Client: My target is a DUF4806 domain-containing protein from aphids of the Aphidinae, possibly just one domain of it. The binder is a nanobody.

Target sequence: MSADCPLPIDNEIDLNILEDKTLGDLKFKNNLIHELSCVGGKHLKAAVKRIMSKLFTNSFLSMFSFSGKKGKKKFCDLFILPIILKSIKKQLKFKNTSDHEIEEPIKIYLAQAPFADKNKK

Starting nanobody: QVQLVESGGGLVQSGDSLRLSCTASGRDFILLGMGWYRQAPGKRRELVADIAGYGRTDYADSVKGRFTISRDNTKDTVYLQMNSLKPEDTAVYYCNARRTSGGADYWGKGTQVTVSS

Predicted starting complex, target first:
């Protein structure tokens, strides 16, 4: 996982590498799902934030919105989205959580990404 | 570069069905999000249906339950099955493709669908 796919992703080339590996390498895909399912979080919002920050830099995410609103890339096109969903549902306390419930904190995280690094010093 | 070729448009009666096809040329079709848009004369282009490479679909409220988007990644083709057609579905239908890696969307030239009452 880490040898051929550096995280967090901060550029389009590394995103394409990740997407290709999740499509073509079942062992890589299953290991990623397991790793992301272990990042913790007491509640859904916290777990989603930890997964997103492990996968992506905020600067890179600033080019995305969930549905690809005007001028932004469409996050929900990415093969990483179903991996995130499966990683959350693999956790016992979130086993019955709907896709839409998981997607809501993802949408919020994406909307906040352009401002997250500007406030840090 | 991706080129998109639509087919399947035509003139039909209200209540009829039509199936549109759009074949993409180029590599990595599975990495493209695909969609169908339509534009009636004097109106803005609107999204009709949308499908991610992994299969997530979204539909305009006006077509839910009547239209189905699907893709065949072995044939580099996206389909729009249009059932229970109404005169207000009359428009030019455009195939759309988008990459996550940047660049502008790709568009087909469009195919006319005309539904008479």
């Amino acid at each position: 996982m880490s040898a051929d796919c550096p995280l967090p992703i901060d550029n389009e080339i590394d995103l394409n590498i990740l997407e290709d590996k999740t499509l073509g390498d079942l062992k890589f895909k299953n290991n990623l799902i397991h790793e992301l399912s272990c990042v913790g979080g007491k509640h859904l919002k916290a777990a989603v934030k930890r997964i997103m920050s492990k996968l992506f830099t905020n600067s890179f995410l600033s080019m995305f919105s969930f549905s690809g609103k005007k001028g932004k890339k469409k996050f929900c096109d990415l093969f990483i989205l179903p991996i995130i969903l499966k990683s959350i549902k693999k956790q016992l306390k979130f086993k019955n959580t709907s896709d839409h419930e998981i997607e809501e904190p993802i949408k919020i995280y994406l909307a906040q990404a352009p401002f997250a690094d500007k406030n840090k010093k | 570069q991706v080129q998109l070729v639509e087919s399947g448009g035509g003139l039909v009666q209200s209540g009829d069905s039509l199936r549109l096809s759009c074949t993409a040329s180029g590599r990595d079709f599975i990495l493209l999000g695909m969609g169908w848009y339509r534009q009636a004369p004097g109106k803005r282009r609107e999204l009709v249906a949308d499908i991610a490479g992994y299969g997530r679909t979204d539909y305009a409220d006006s077509v839910k339950g009547r239209f189905t988007i699907s893709r065949d990644n072995t044939k580099d083709t996206v389909y729009l099955q249009m059932n229970s057609l109404k005169p207000e579905d009359t428009a030019v239908y455009y195939c759309n493709a988008r990459r996550t890696s940047g660049g502008a969307d790709y568009w087909g030239k469009g195919t006319q669908v005309t539904v008479s009452s």

What is the site like?

Consultant: It spans helices and loops, mixing greasy target residues such as L23, F66, L78 and F79 with charged ones such as D20, K74, D77 and E103. Numbering runs sequentially along each chain, without an antibody scheme. Every structure and binding effect here is a model's prediction, presumably a reasonable guess, but unmeasured.

Client: The first trial is Y54->N in the nanobody's CDR2. The tyrosine hydrogen-bonds to the target's C76 backbone and rests against C76, D77, L78, F79 and P82. Good idea or bad idea for binding?

Consultant: Bad idea; predicted binding drops sharply, with no reliable pose. Asparagine is probably too small and polar to cover that largely greasy patch.

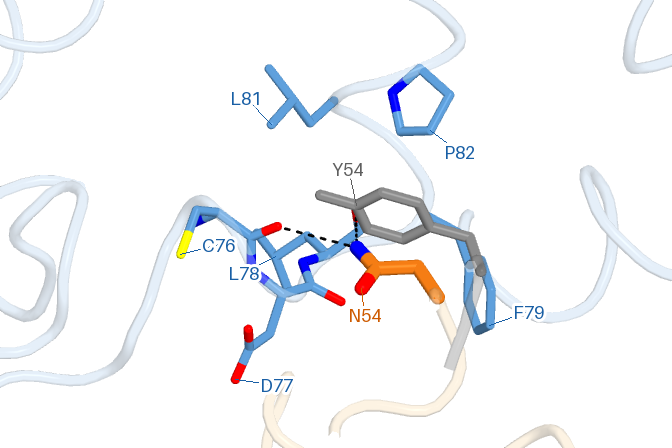
Y54->N near target C76, F79 and P82, with the old side chain gray, the new one orange and target residues blue. These views use one predicted model apiece and draw its polar contacts as dashes; the description keeps to bonds found in a majority of the models.

Client: In CDR3, G102 only grazes the target's E12 and K73. Is G102->W tolerated without loss of affinity?

Consultant: Yes, and predicted affinity even improves, making this the current lead. Tryptophan just brushes target N16 and K73, but binder R99 gains a salt bridge to D20 and binder T100 meets K73. Replacing flexible glycine may settle the loop.

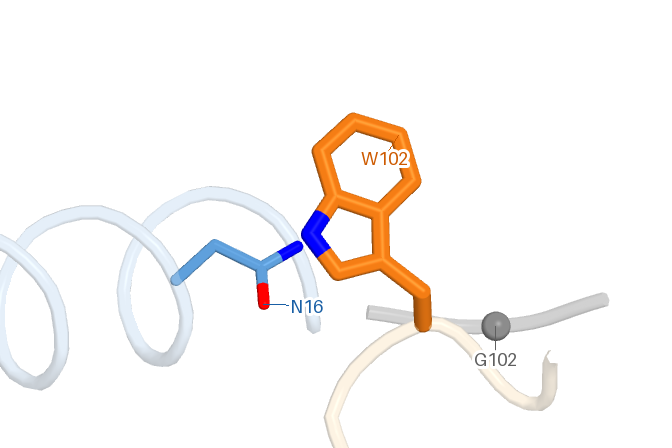
G102->W beside target N16, with the old binder laid onto the new pose.

Client: Should I expect G53->F with R56->N to leave binding intact, or change it? In CDR2, G53 skims target F79, while R56 lies against F66 and C76 and forms a salt bridge with E103.

Consultant: Change it, much for the worse, in the model. No credible complex emerges. Losing arginine's reach and charge could be responsible, as could the added ring.

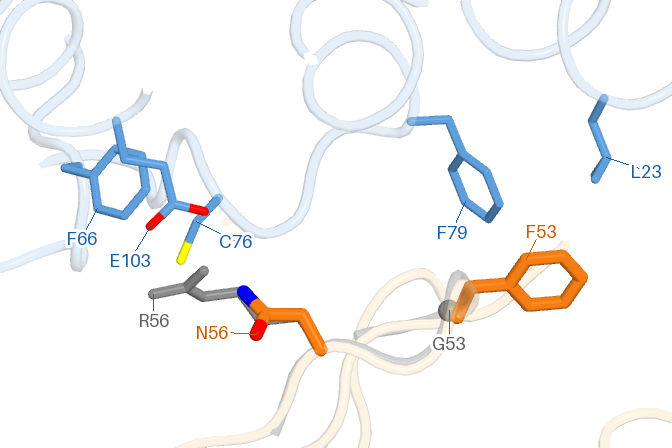
G53->F and R56->N on the earlier pose, near target F66, F79 and E103.

Client: CDR1's I30 leans on target L23, and G53 still skims F79. Can the I30->S, G53->Y variant out-bind the current lead?

Consultant: No, it is predicted to fall far short, without a dependable pose. Serine gives up greasy surface and tyrosine adds bulk, but their effects can't be separated.

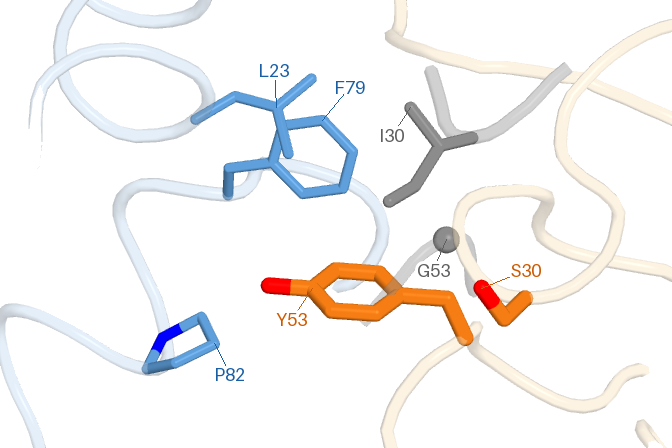
I30->S and G53->Y near target L23, F79 and P82.

Client: And G53->H alone, at that same light touch on target F79: good idea or bad?

Consultant: Bad idea; computed binding drops steeply and the pose is uncertain. With these neighbours, the loop may need glycine's flexibility or small size.

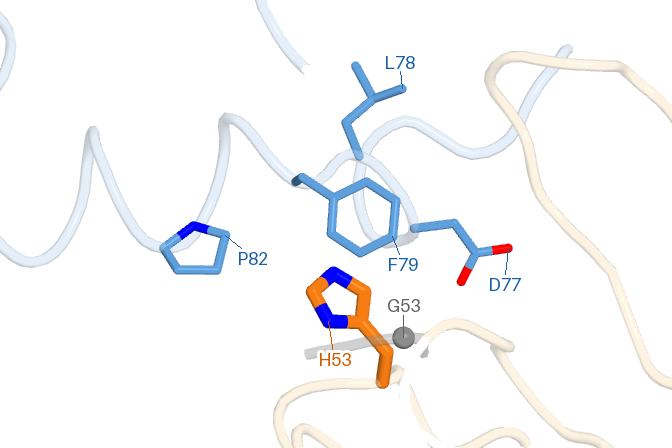
G53->H near target D77, L78, F79 and P82.

Client: CDR3's S101 touches target L15 and hydrogen-bonds to N16. Is S101->Q tolerated?

Consultant: No, predicted affinity is lost. Glutamine keeps the N16 bond but leaves L15, and binder L31 comes off target L23. The longer side chain may nudge this version of the binder out of position.

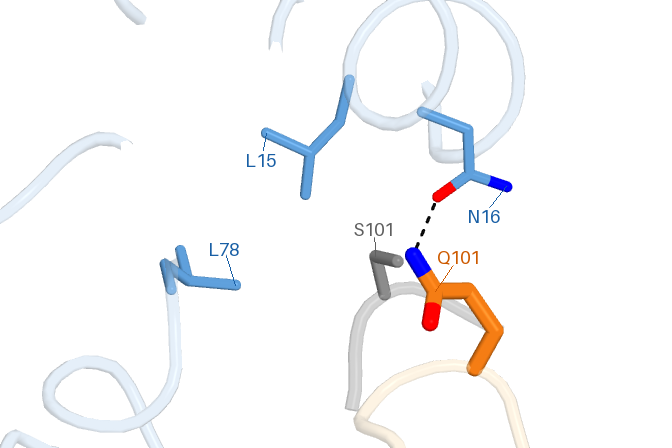
S101->Q near target L15, N16 and L78.

Client: Next come R56->Y and W102->K together. R56 has its contacts with target F66, C76 and E103, and W102 brushes N16 and K73. Is binding left intact, or changed?

Consultant: Changed for the better, the model says, and both mutations join the current lead. Y56 lies against F66, C76 and E103, while K102 forms a salt bridge with D20. Binder Y54 shifts, giving up its C76 backbone bond and reaching target L81. A ring plausibly suits the greasy surface, and lysine the acid, though neither can be credited alone.

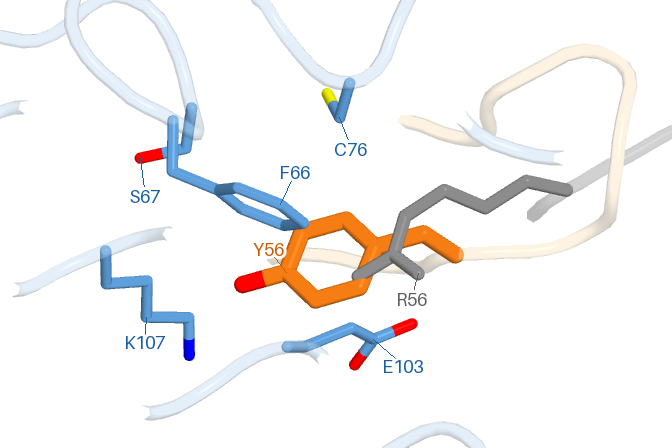
R56->Y among target F66, C76, E103 and K107.

Client: Now G53 has no lasting contact, and S101 hydrogen-bonds to target N16 and E19. Can G53->H plus S101->Q out-bind the current lead?

Consultant: Yes, it is predicted to, and both are kept. H53 nestles against target D77, F79 and P82 and hydrogen-bonds to the L78 backbone; Q101 only grazes N16. Each mutation fared poorly alone on the earlier lead, so perhaps Y56 and K102 reposition the loops to accommodate them, or the two help each other.

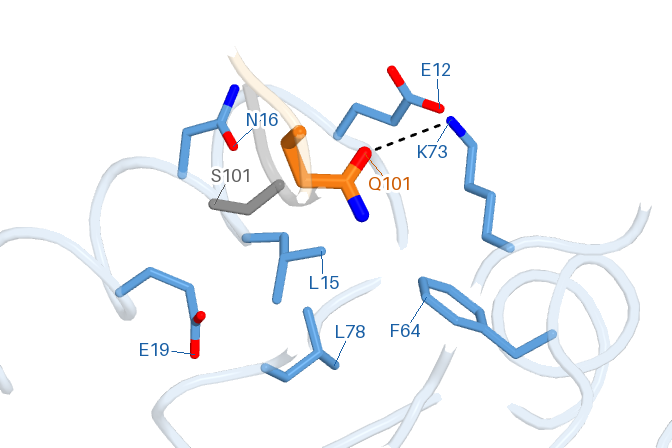
S101->Q near target E12, L15, N16 and E19.

Client: Y54 now covers target C76, L81, P82 and L85 and hydrogen-bonds to E103, while K102 has no stable partner in this pose. Y54->S with K102->R: good idea or bad?

Consultant: Bad idea; modelled binding falls a long way. R102 pairs with target D20, but S54 scarcely reaches C76 and L81, and binder Y56 loses its hold on E103 and K107. I suspect the missing ring, though this trial doesn't isolate it.

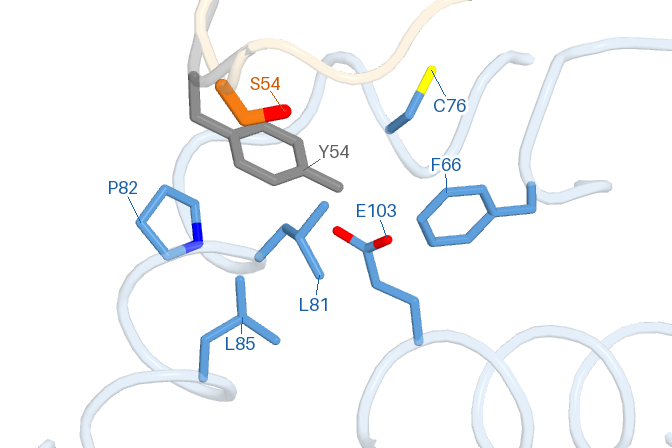
Y54->S near target C76, L81, P82 and E103.

Client: CDR3's G103 makes no consistent contact with the target. Is G103->N tolerated?

Consultant: Yes, and computed affinity improves, so N103 enters the current lead. It merely grazes target K73. Binder T100 gains a hydrogen bond to D77, while binder D50 loses its salt bridge to K74. The benefit may come from loop shape.

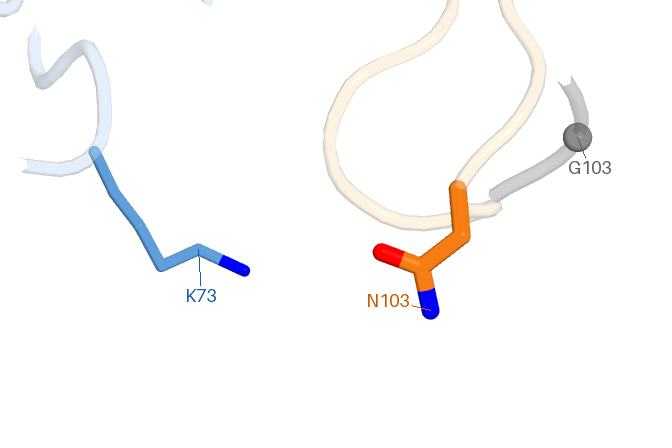
G103->N beside target K73.

Client: CDR1's G33 brushes target D77. Y56 lies along F66, C76, E103 and K107, hydrogen-bonding to the last. Should I expect G33->D with Y56->P to leave binding intact?

Consultant: Expect a large change for the worse, with no trustworthy pose. Aspartate might be repelled by D77, and proline removes the aromatic ring while constraining the backbone. Either could suffice.

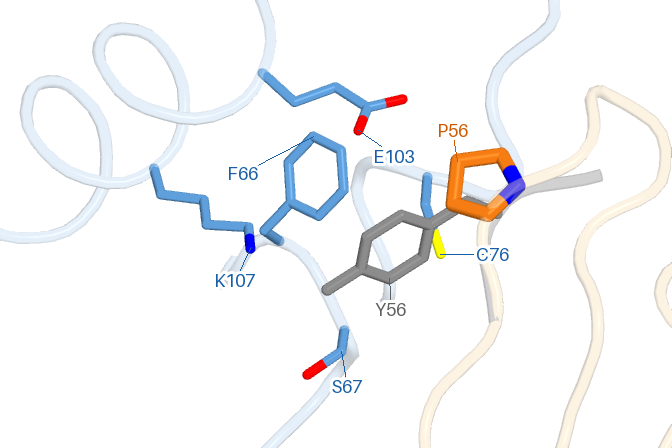
Y56->P on the earlier pose, near target F66, C76, E103 and K107.

Client: In the current lead, K102 again forms a salt bridge with target D20. Can K102->N out-bind it?

Consultant: No, it falls short in the prediction. Asparagine finds no steady partner, and binder T100 loses its bond to D77. A short, neutral side chain presumably can't replace lysine's pairing with the acid.

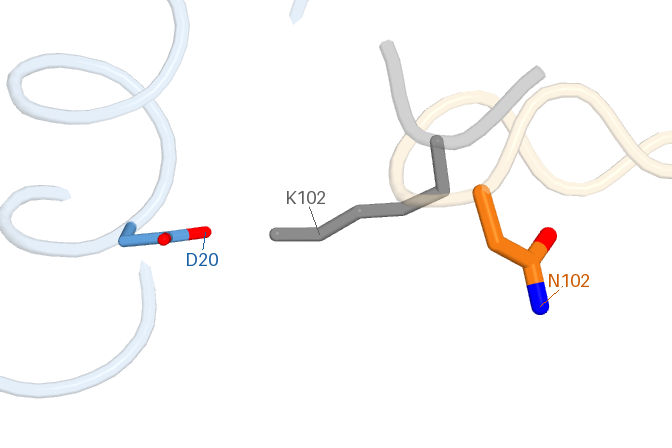
K102->N near target D20.

Client: CDR1's L31 sits against target L23 and F79. Is L31->M a good idea or a bad one?

Consultant: Neither, really. Predicted binding holds steady, and the current lead keeps leucine. Methionine retains F79 but not L23, while binder Q101 picks up a hydrogen bond to target E12. Another greasy side chain of similar size seems adequate.

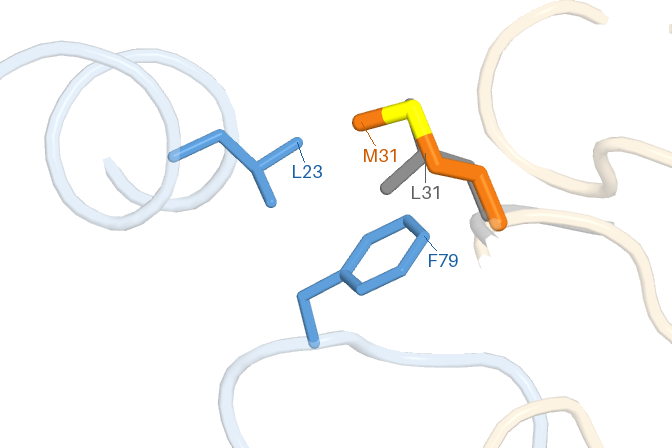
L31->M near target L23 and F79.

Client: Is Y56->E with Q101->F tolerated? Y56 has that broad contact with target F66, C76, E103 and K107, whereas Q101 lightly touches N16 and E19.

Consultant: No, much of the predicted affinity is lost, and no convincing pose remains. Glutamate would bring a negative charge near E103, and phenylalanine would face polar residues. Both are plausible causes.

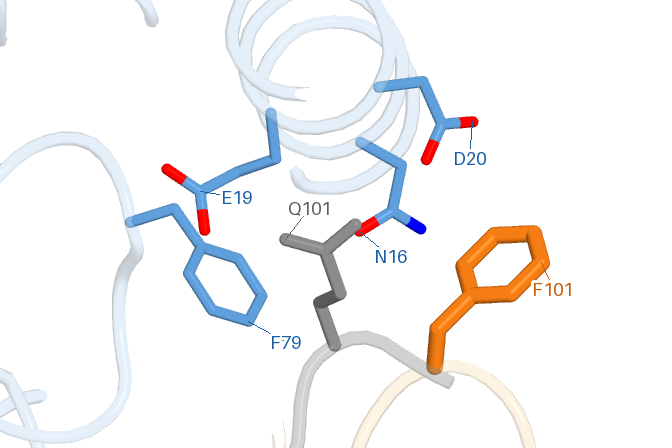
Q101->F on the earlier pose, near target N16, E19 and D20.

Client: Y54->F removes only the hydroxyl from the residue that covers target C76, L81, P82 and L85 and bonds to E103. Intact, or changed?

Consultant: Changed, and greatly for the worse, by the prediction. The ring still meets C76, L81 and P82, but the E103 bond and L85 contact are gone. That suggests the hydroxyl is central to anchoring this loop.

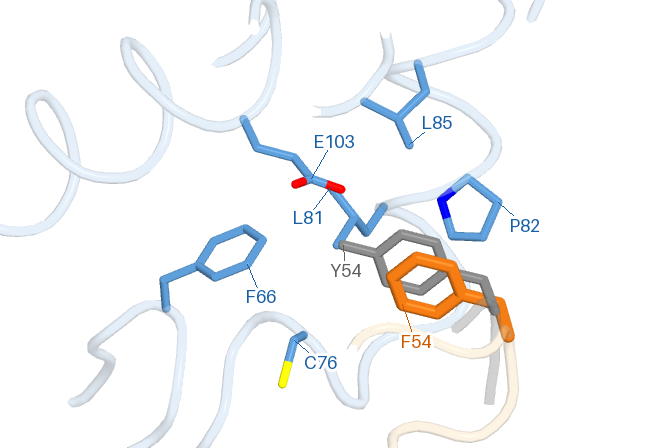
Y54->F near target C76, L81, P82, L85 and E103.

Client: CDR3's A104 has no regular contact with the target. Can A104->L out-bind the current lead?

Consultant: Yes, in the model it can, and it becomes the current lead. Leucine makes no regular contact either. Binder D50 regains target K74 and binder Q101 bonds to E12, but those contacts also appear in variants that bring no gain, so they don't explain this one.

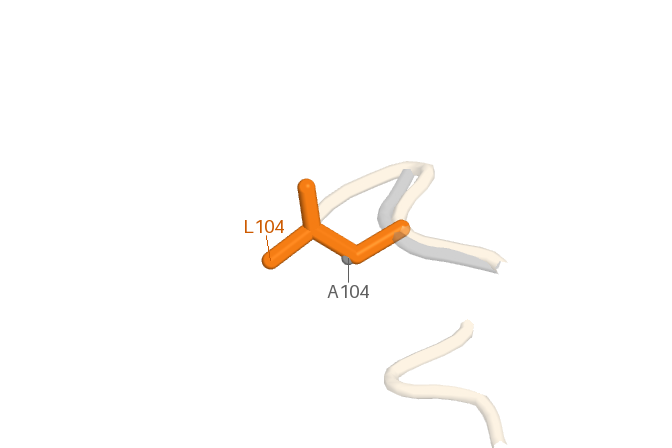
A104->L, with no target residue close enough to draw.

Client: What about Y54->M with R99->D: good idea or bad? Y54 still spans its patch and bonds to target E103, and CDR3's R99 grazes L23 and F79.

Consultant: Bad idea; expected binding drops heavily. M54 holds only L81, D99 has no steady contact, and binder T100 loses its bond to D77. This fits the other replacements of Y54, though the charge reversal may contribute.

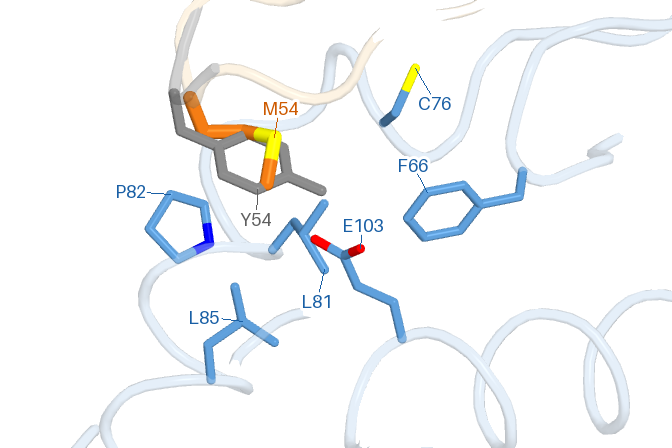
Y54->M near target C76, L81, P82 and E103.

Client: Is L31->V with Y56->F tolerated? L31 touches target L23 and F79, and Y56 lies on F66, C76, E103 and K107, with its hydrogen bond to K107.

Consultant: No, predicted affinity is lost. V31 keeps both partners. F56 stays on F66, C76 and K107 but lacks the hydrogen bond and the E103 contact, and binder Q101 loses its bonds to target E12 and K73. The missing hydroxyl is a likely cause, though valine isn't cleared.

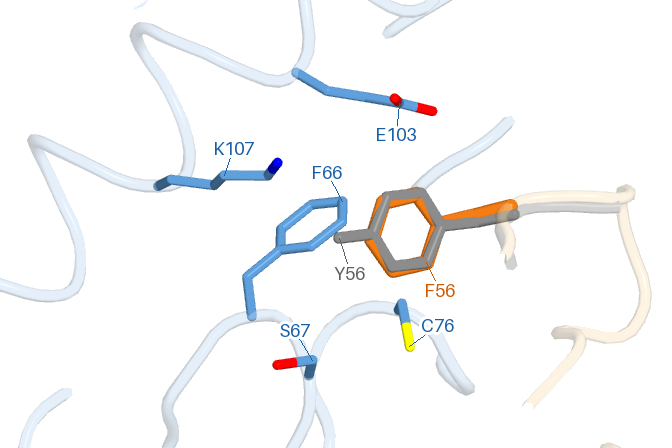
Y56->F near target F66, C76, E103 and K107.

Client: Which design is best overall?

Consultant: The one carrying G53->H, R56->Y, S101->Q, G102->K, G103->N and A104->L. It is predicted to bind far better than the start, with a confidently modelled interface.

Final nanobody: QVQLVESGGGLVQSGDSLRLSCTASGRDFILLGMGWYRQAPGKRRELVADIAHYGYTDYADSVKGRFTISRDNTKDTVYLQMNSLKPEDTAVYYCNARRTQKNLDYWGKGTQVTVSS

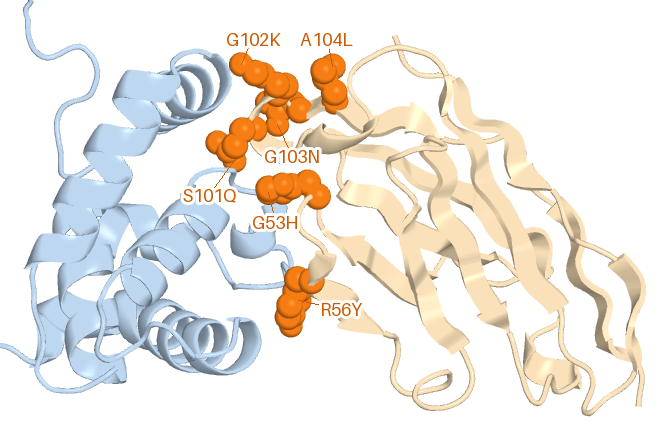
The final complex, target pale blue and binder pale orange, with side chains that differ from the start as orange spheres.

Client: So what does this target want from a binder?

Consultant: The predictions favor a CDR2 that covers greasy surface and hydrogen-bonds at its edge. Binder Y54 is the clearest case, lying across target C76, L81, P82 and L85 while bonding to E103. Binder Y56 does likewise with F66, C76 and K107. H53 fits against F79 and P82, but is favored only alongside the other mutations. In CDR1, a greasy residue at 31 suits target L23 and F79.

Around that core, they favor polar and charged partners. Binder K102 pairs with target D20, R98 and T100 engage D77, and Q101 bonds to E12, N16 and K73. Binder D50 and D58 meet target K74 and K69, though neither is tested by mutation. Asparagine at binder 103 and leucine at 104 seem to help indirectly.

They disfavor replacing Y54, even with phenylalanine, and swapping K102 for asparagine. Asparagine, proline, glutamate and phenylalanine at 56 also look unpromising, although each is tried only with a second mutation.